# Shaping a nanobody around an arginine

An arginine sits on a helix of our target, a regulator protein from Actinomycetes, and all three binding loops of the starting nanobody reach it. Structures and outcomes here are computed, not measured: each verdict on binding is a prediction from a modelled interface score.

The target sequence, possibly one domain of the protein: MPPWEIPSDQLPPVAAVQKLLRALADPVRLEMVRRLAADPAGEAPCSDLYEGLNKSTATHHFKILVEAGAFRPVMVGPSRGHRLRRDALQEAAPGLLDALMGALARQD

The starting nanobody: QLQLVESGGGLVQAGGSMRLSCAASGTINYMIVGWHRQAPGKQRELVAKIFSGYTYYDDSVKGRFTISRDNTKNTVYLQMNSLKVEDTAVYYCAAQPNILSPEQYWGQGTQVTVSS

Computed backbone of the complex, before any changes:
């Protein structure tokens, strides 16, 4: 019933670094961030982020990432999705996203 | 099922250059894609990886090899410059869909032979 998208002036700000790091430390949420970072527009439908999760579990993770200011809900075509808040993250925590994604590329 | 097909291998003189292609049957833009190689009698080893614009290179190839992708063609490339005899191997493309699972899709391999 409520609209999926949140107006820009009502988005949670990017959280303080401690809360942001806690949001990003979870393996599932880190993969969700990586998946959005891989997209040129920084977005994906929710169904692309579910991989092996039920909807309630995925919704829990989405909420954490939105409240930390890392994601915003958006429509991806006709589907509900999320967008990575790259500019907000870069302003609040310069270089963090790139360093984290670079570290993931080095892992096995 | 995603299929990966390597091409571009062949015979080249030491000091030469060669470009390998890994063509995917579907989108791989979000995947972690790597090139691996296996020389005769040796274990397969990672050569390079790419995820979005983030790259990794094995020390043995840094400065000589460049991994890149074409988002519009579902294709990942390995540009190999200043080739050495020790680069002789079968080169395999591998794509990992996400970091939560170690499973990868593998190509069949393409032979690269560097002659002195």

Numbering is sequential along each chain and follows no antibody scheme. That arginine is Arg34, and the nanobody's loops are CDR1, CDR2 and CDR3. In each round, a script makes changes to the running best.

## CDR2 and CDR1 around the Arg34 helix

What happens with aspartate in place of Phe51, in CDR2? The modelled interface improves, and the change is kept. Phenylalanine lies against the target's Arg34 and Met101. Aspartate gives up Met101 but forms a salt bridge with Arg34, and pairing those opposite charges plausibly outweighs the loss. Elsewhere, the binder's Tyr30 picks up target Ala38, and its Ile99 reaches target Leu104.

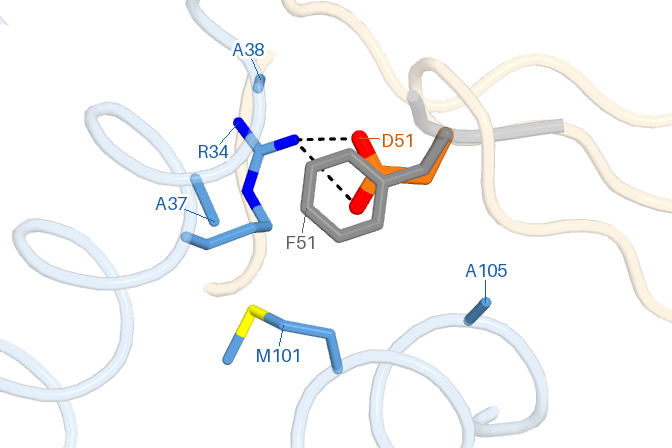
Aspartate (orange) in place of Phe51 (gray), with target residues including Arg34 and Met101 in blue. Here and below, any dashes link polar atoms that lie close in one sampled model; the text goes by what most predictions agree on, which may be fewer bonds.

How about glycine in place of Tyr54, in the same loop? It is far inferior by the score and is dropped. Tyrosine hydrogen-bonds to the target's Asp98 and rests against that residue, Met101 and Gly102. Glycine has no side chain to do either job, which may be why no reliable binding arrangement emerges.

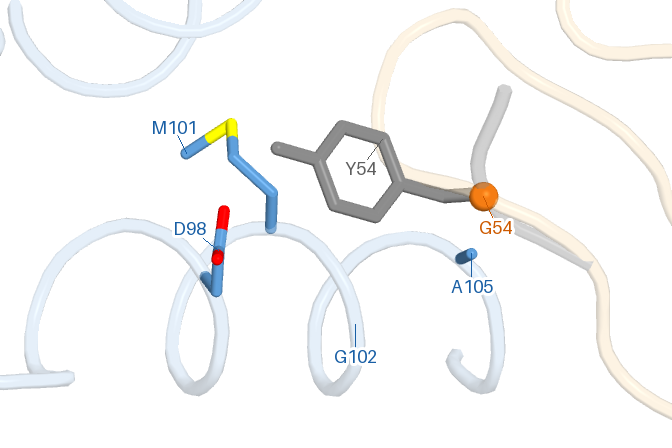
Glycine in place of Tyr54, overlaid on the earlier pose near target Asp98, Met101 and Gly102.

What does histidine in place of Met31 do in CDR1? The design scores about the same, so methionine stays. Methionine has no consistent target contact, and histidine only grazes Arg34. Nearby contacts shift, including a new hydrogen bond from binder Tyr30 to target Asp48, with no net benefit.

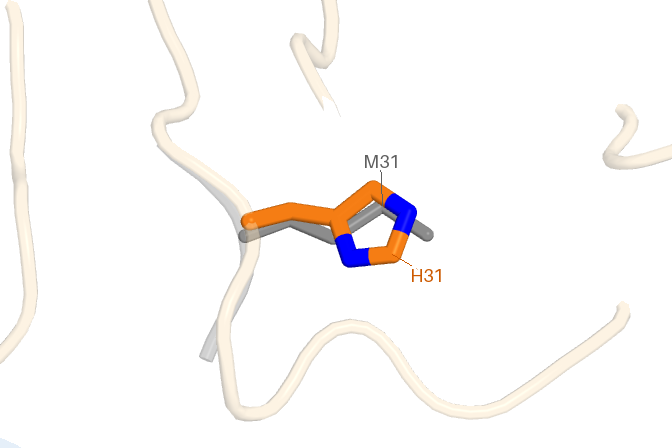
Histidine in place of Met31, with no target residue close enough to draw.

## Where CDR2 and CDR3 meet the target

What comes of phenylalanine in place of both Lys49 and Ser52, plus methionine in place of Ile99? The trio underperforms badly in silico and is discarded. In the running best, CDR2's Lys49 hydrogen-bonds to the backbone of target Gln107, and Ser52 touches target Ala38. CDR3's Ile99 nestles among the target's Leu30, Glu31 and Leu104. The variant cannot be placed with confidence, and no single change can take the blame.

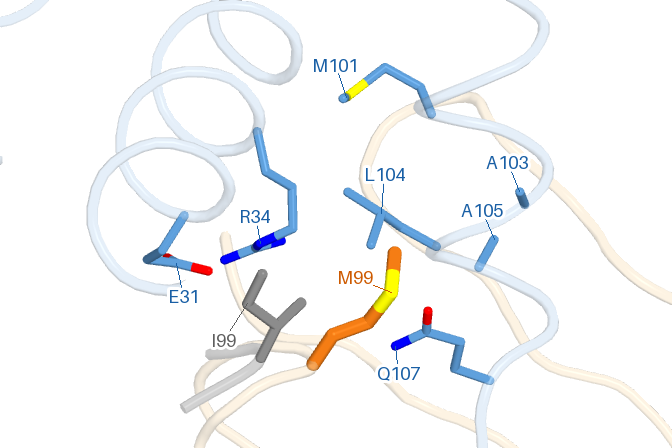
Methionine in place of Ile99, overlaid on the earlier pose near target Glu31, Arg34 and Leu104.

And leucine in place of Tyr54, aspartate in place of Asn98 and isoleucine in place of Leu100? Together they are expected to hurt greatly, and none is kept. The binder's Asn98 hydrogen-bonds to target Glu51 and touches Glu31, while its Leu100 covers the target's Pro27, Val28 and Glu31. An aspartate might repel those glutamates, and leucine cannot make Tyr54's hydrogen bond, but without a dependable pose these remain guesses.

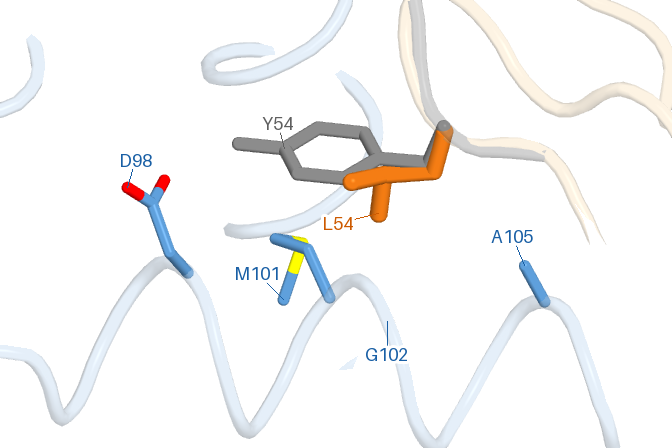
Leucine in place of Tyr54, overlaid on the earlier pose near target Asp98 and Met101.

How does glutamine in place of Ile99 fare? The modelled interface deteriorates, so isoleucine remains. The backbone hydrogen bond to target Glu31 survives, but the close fit against Leu30, Glu31 and Leu104 disappears. A polar amide seems a poor match for a patch lined with leucines.

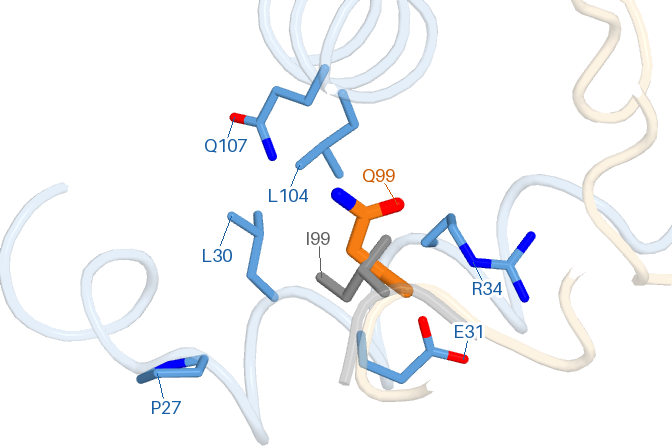
Glutamine in place of Ile99, with target Leu30, Glu31 and Leu104.

## The surface around Arg34 and Asp39

What about phenylalanine in place of Tyr30, in CDR1? It is inferior by the score and is set aside. The ring still meets the target's Arg35 and Ala38, and the backbone still bonds to Arg34. The missing hydroxyl, however, takes with it a hydrogen bond to target Asp39, a likely cause of the decline. Binder Ile99 also loses target Leu104.

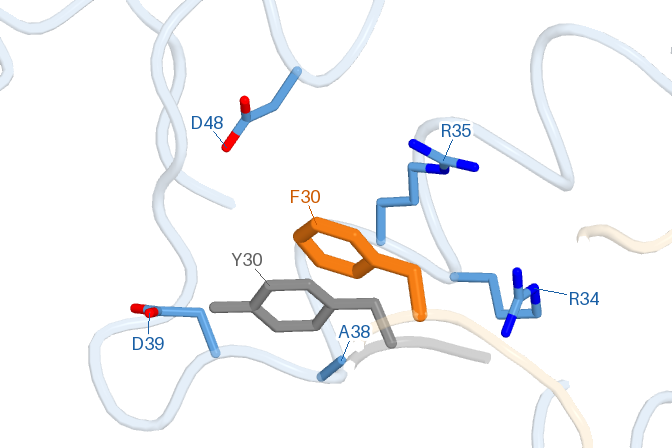
Phenylalanine in place of Tyr30, with target Arg35, Ala38 and Asp39.

Next door, what does lysine in place of Asn29 do? It outperforms the running best in silico and takes over. Asparagine has no lasting contact, whereas the longer, positive lysine forms a salt bridge with target Asp39, which probably drives the gain. Binder Tyr30 now hydrogen-bonds to target Asp48, and binder Ile99 trades target Leu104 for Arg34.

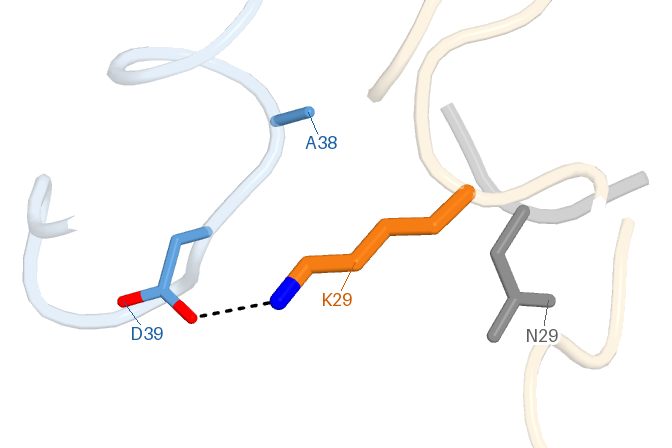
Lysine in place of Asn29, with target Ala38 and Asp39.

With that lysine present, what follows from phenylalanine in place of Asp51? The reversal is expected to hurt, so aspartate stays. The ring touches the target's Arg34, Met101, Leu104 and Ala105, but the salt bridge is gone. In this setting the charge pair appears to be worth more than broader contact.

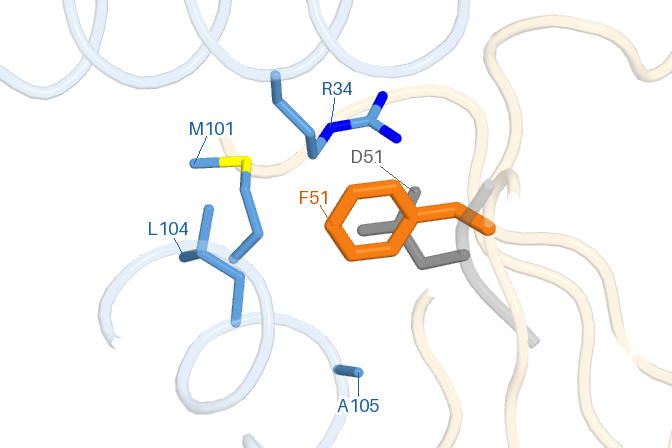
Phenylalanine in place of Asp51, with target Arg34, Met101, Leu104 and Ala105.

What if one round combines glutamate in place of Tyr30, aspartate in place of Pro97 and tyrosine in place of Leu100? The modelled interface deteriorates sharply, and the running best stands. The changes remove the ring beside target Arg35, replace a rigid proline that skims Glu31 and Arg35, and add bulk near Pro27 and Val28. Any of these could matter, and the pose is too uncertain to say which.

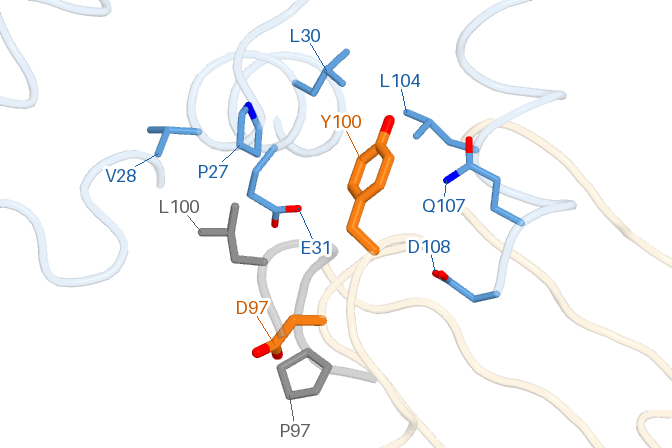
Tyrosine in place of Leu100 and aspartate in place of Pro97, overlaid on the earlier pose near target Pro27, Val28 and Glu31.

How does asparagine in place of Tyr30 compare with the running best? It underperforms by a wide margin in silico and is rejected. Asparagine keeps the backbone bond to target Arg34 and the contact with Arg35, but loses Ala38 and Asp48. The salt bridge from binder Lys29 to target Asp39 also vanishes, suggesting that the large ring helps position its neighbour.

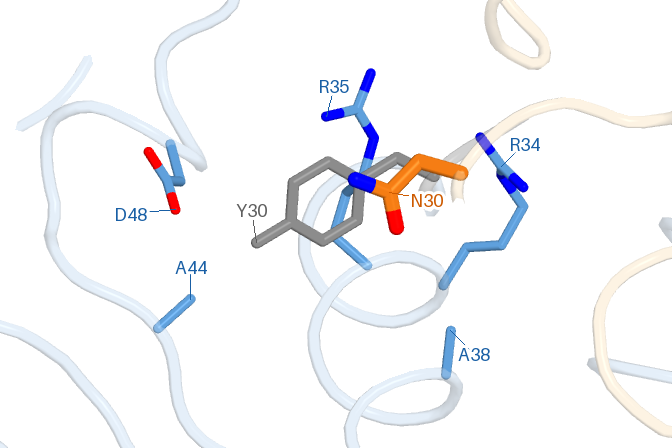
Asparagine in place of Tyr30, with target Arg35, Ala38 and Asp48.

## The rim and the centre of the interface

At the far end of CDR3, what do aspartate in place of Glu103 and lysine in place of Gln104 bring? The pair is superior by the score, and both carry forward. Neither original residue holds a contact, nor does the new aspartate, and the lysine only brushes target Asp108. Elsewhere, binder Lys49 meets target Arg106, and binder Ser52 bonds to the backbone of target Ala38. These contacts do not clearly explain the gain.

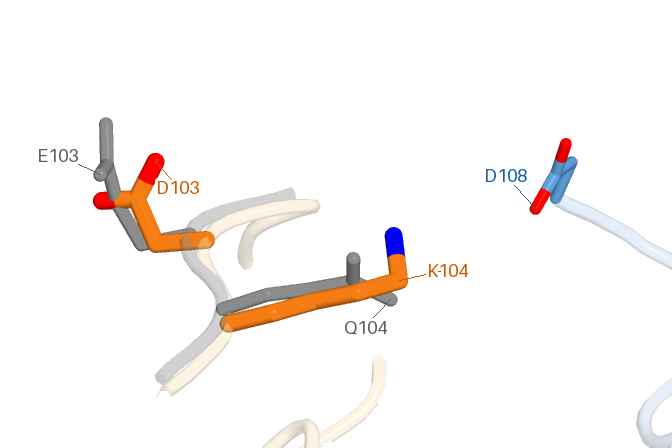
Lysine in place of Gln104 and aspartate in place of Glu103, with target Asp108.

Back in CDR2, what happens with glycine in place of Asp51? This is expected to hurt severely, and aspartate is retained. Glycine offers neither the salt bridge to target Arg34 nor the surface that phenylalanine supplies, and it may loosen the loop. The model finds no convincing placement.

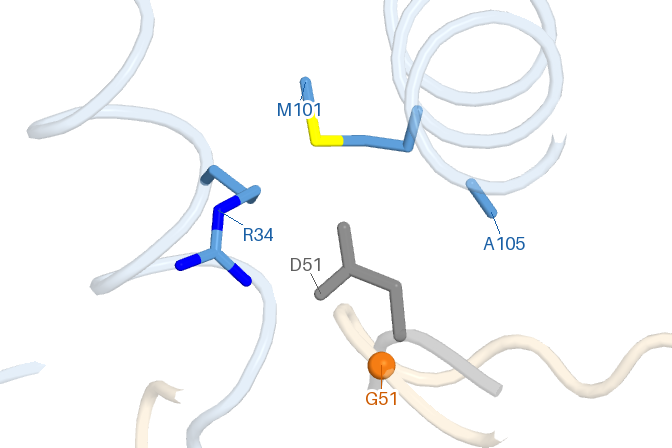
Glycine in place of Asp51, with target Arg34, Met101 and Ala105.

What about histidine in place of Met31, alanine in place of Ser52 and serine in place of Asn98? The modelled interface improves, giving a new running best. Histidine, like the methionine in this design, only grazes target Arg34. Alanine exchanges a hydrogen bond for a snug fit against the target's Ala37 and Ala38. Serine stays beside target Glu31 but lacks asparagine's bond to Glu51. A small nonpolar group plausibly suits the alanine patch, though the credit belongs to the set.

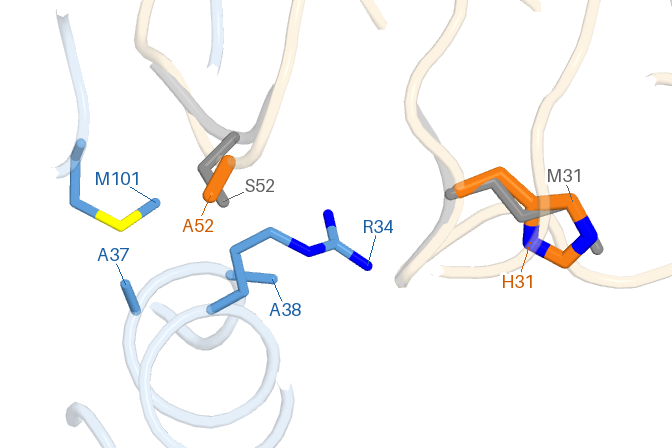
Alanine in place of Ser52 and histidine in place of Met31, with target Arg34, Ala37 and Ala38.

On this background, how does phenylalanine in place of Asp51 fare? It comes out roughly level in silico, so aspartate keeps its place. Again the salt bridge gives way to contact with the target's Met101, Leu104 and Ala105. This time binder Pro97 gains a backbone hydrogen bond to target Arg34, and binder Ser98 bonds to target Glu31, which may compensate.

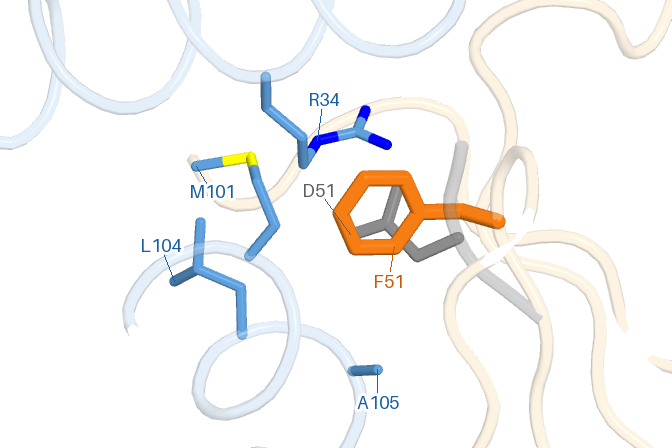
Phenylalanine in place of Asp51, beside target Arg34, Met101, Leu104 and Ala105.

What results from lysine in place of each of Tyr30, Tyr54 and Ser98? The design is far inferior by the score and goes no further. Both rings are removed, along with the hydroxyls that bond to the target's Asp48 and Asp98, and no trustworthy pose remains. All three positions face acidic target residues, so opposite charge alone seems insufficient.

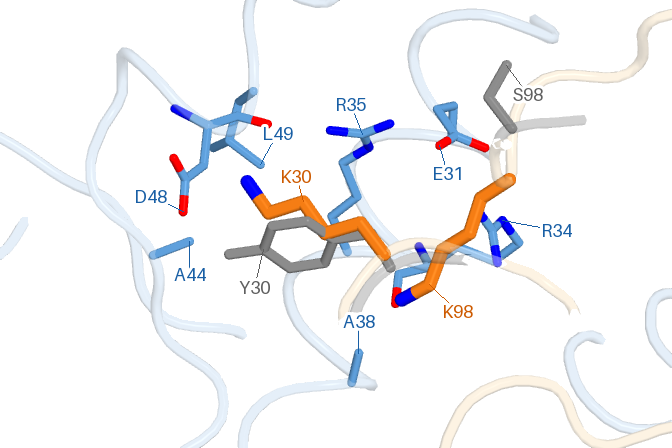
Lysine in place of Tyr30 and Ser98, overlaid on the earlier pose near target Glu31, Arg35 and Asp48.

And glycine in place of Lys29, proline in place of Ile32 and phenylalanine in place of Asp51? This combination underperforms heavily in silico and is dropped. It removes the side chains that form salt bridges with target Asp39 and Arg34, while proline may distort the backbone where Ile32 leans on Arg34. The binding geometry is unresolved, and the effects cannot be separated.

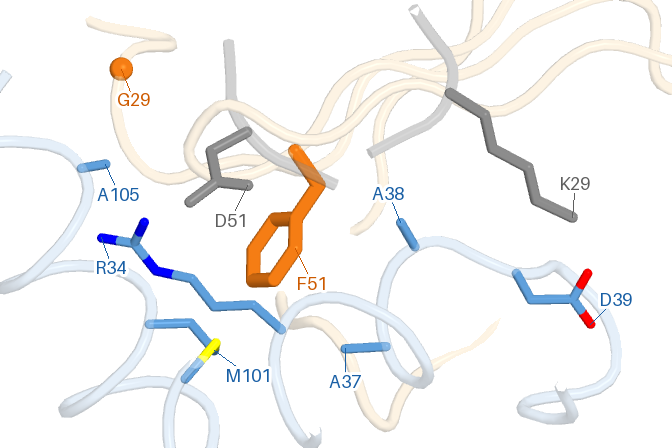
Phenylalanine in place of Asp51 and glycine in place of Lys29, with target Arg34, Asp39 and Met101.

## The whole interface

The overall best design: QLQLVESGGGLVQAGGSMRLSCAASGTIKYHIVGWHRQAPGKQRELVAKIDAGYTYYDDSVKGRFTISRDNTKNTVYLQMNSLKVEDTAVYYCAAQPSILSPDKYWGQGTQVTVSS

It carries Lys29, His31, Asp51, Ala52, Ser98, Asp103 and Lys104. It is far superior to the start by the score, and its interface is predicted with confidence.

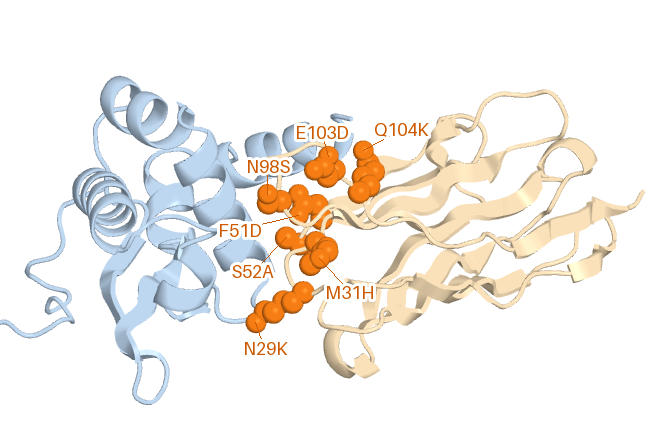
The final complex, with the target pale blue, the binder pale orange and the side chains that differ from the start as orange spheres.

The predictions favor a binder that surrounds the target's Arg34. At binder position 51, aspartate supplies a matching charge, while phenylalanine ties with it in only one background. Lysine at binder position 29 pairs with target Asp39. Tyrosines at binder positions 30 and 54 combine broad rings with hydrogen bonds to the target's Asp48 and Asp98. In CDR3, nonpolar Ile99 and Leu100 cover the target's Pro27, Val28 and Leu30. Small residues at binder positions 52 and 98 also fit, though they arrive as part of a group.

The same predictions argue against glycine at binder positions 51 or 54, glutamine at 99, and losing either the hydroxyl or the ring at 30. They favor charge where it reaches a specific partner and leaves the tyrosine contacts intact.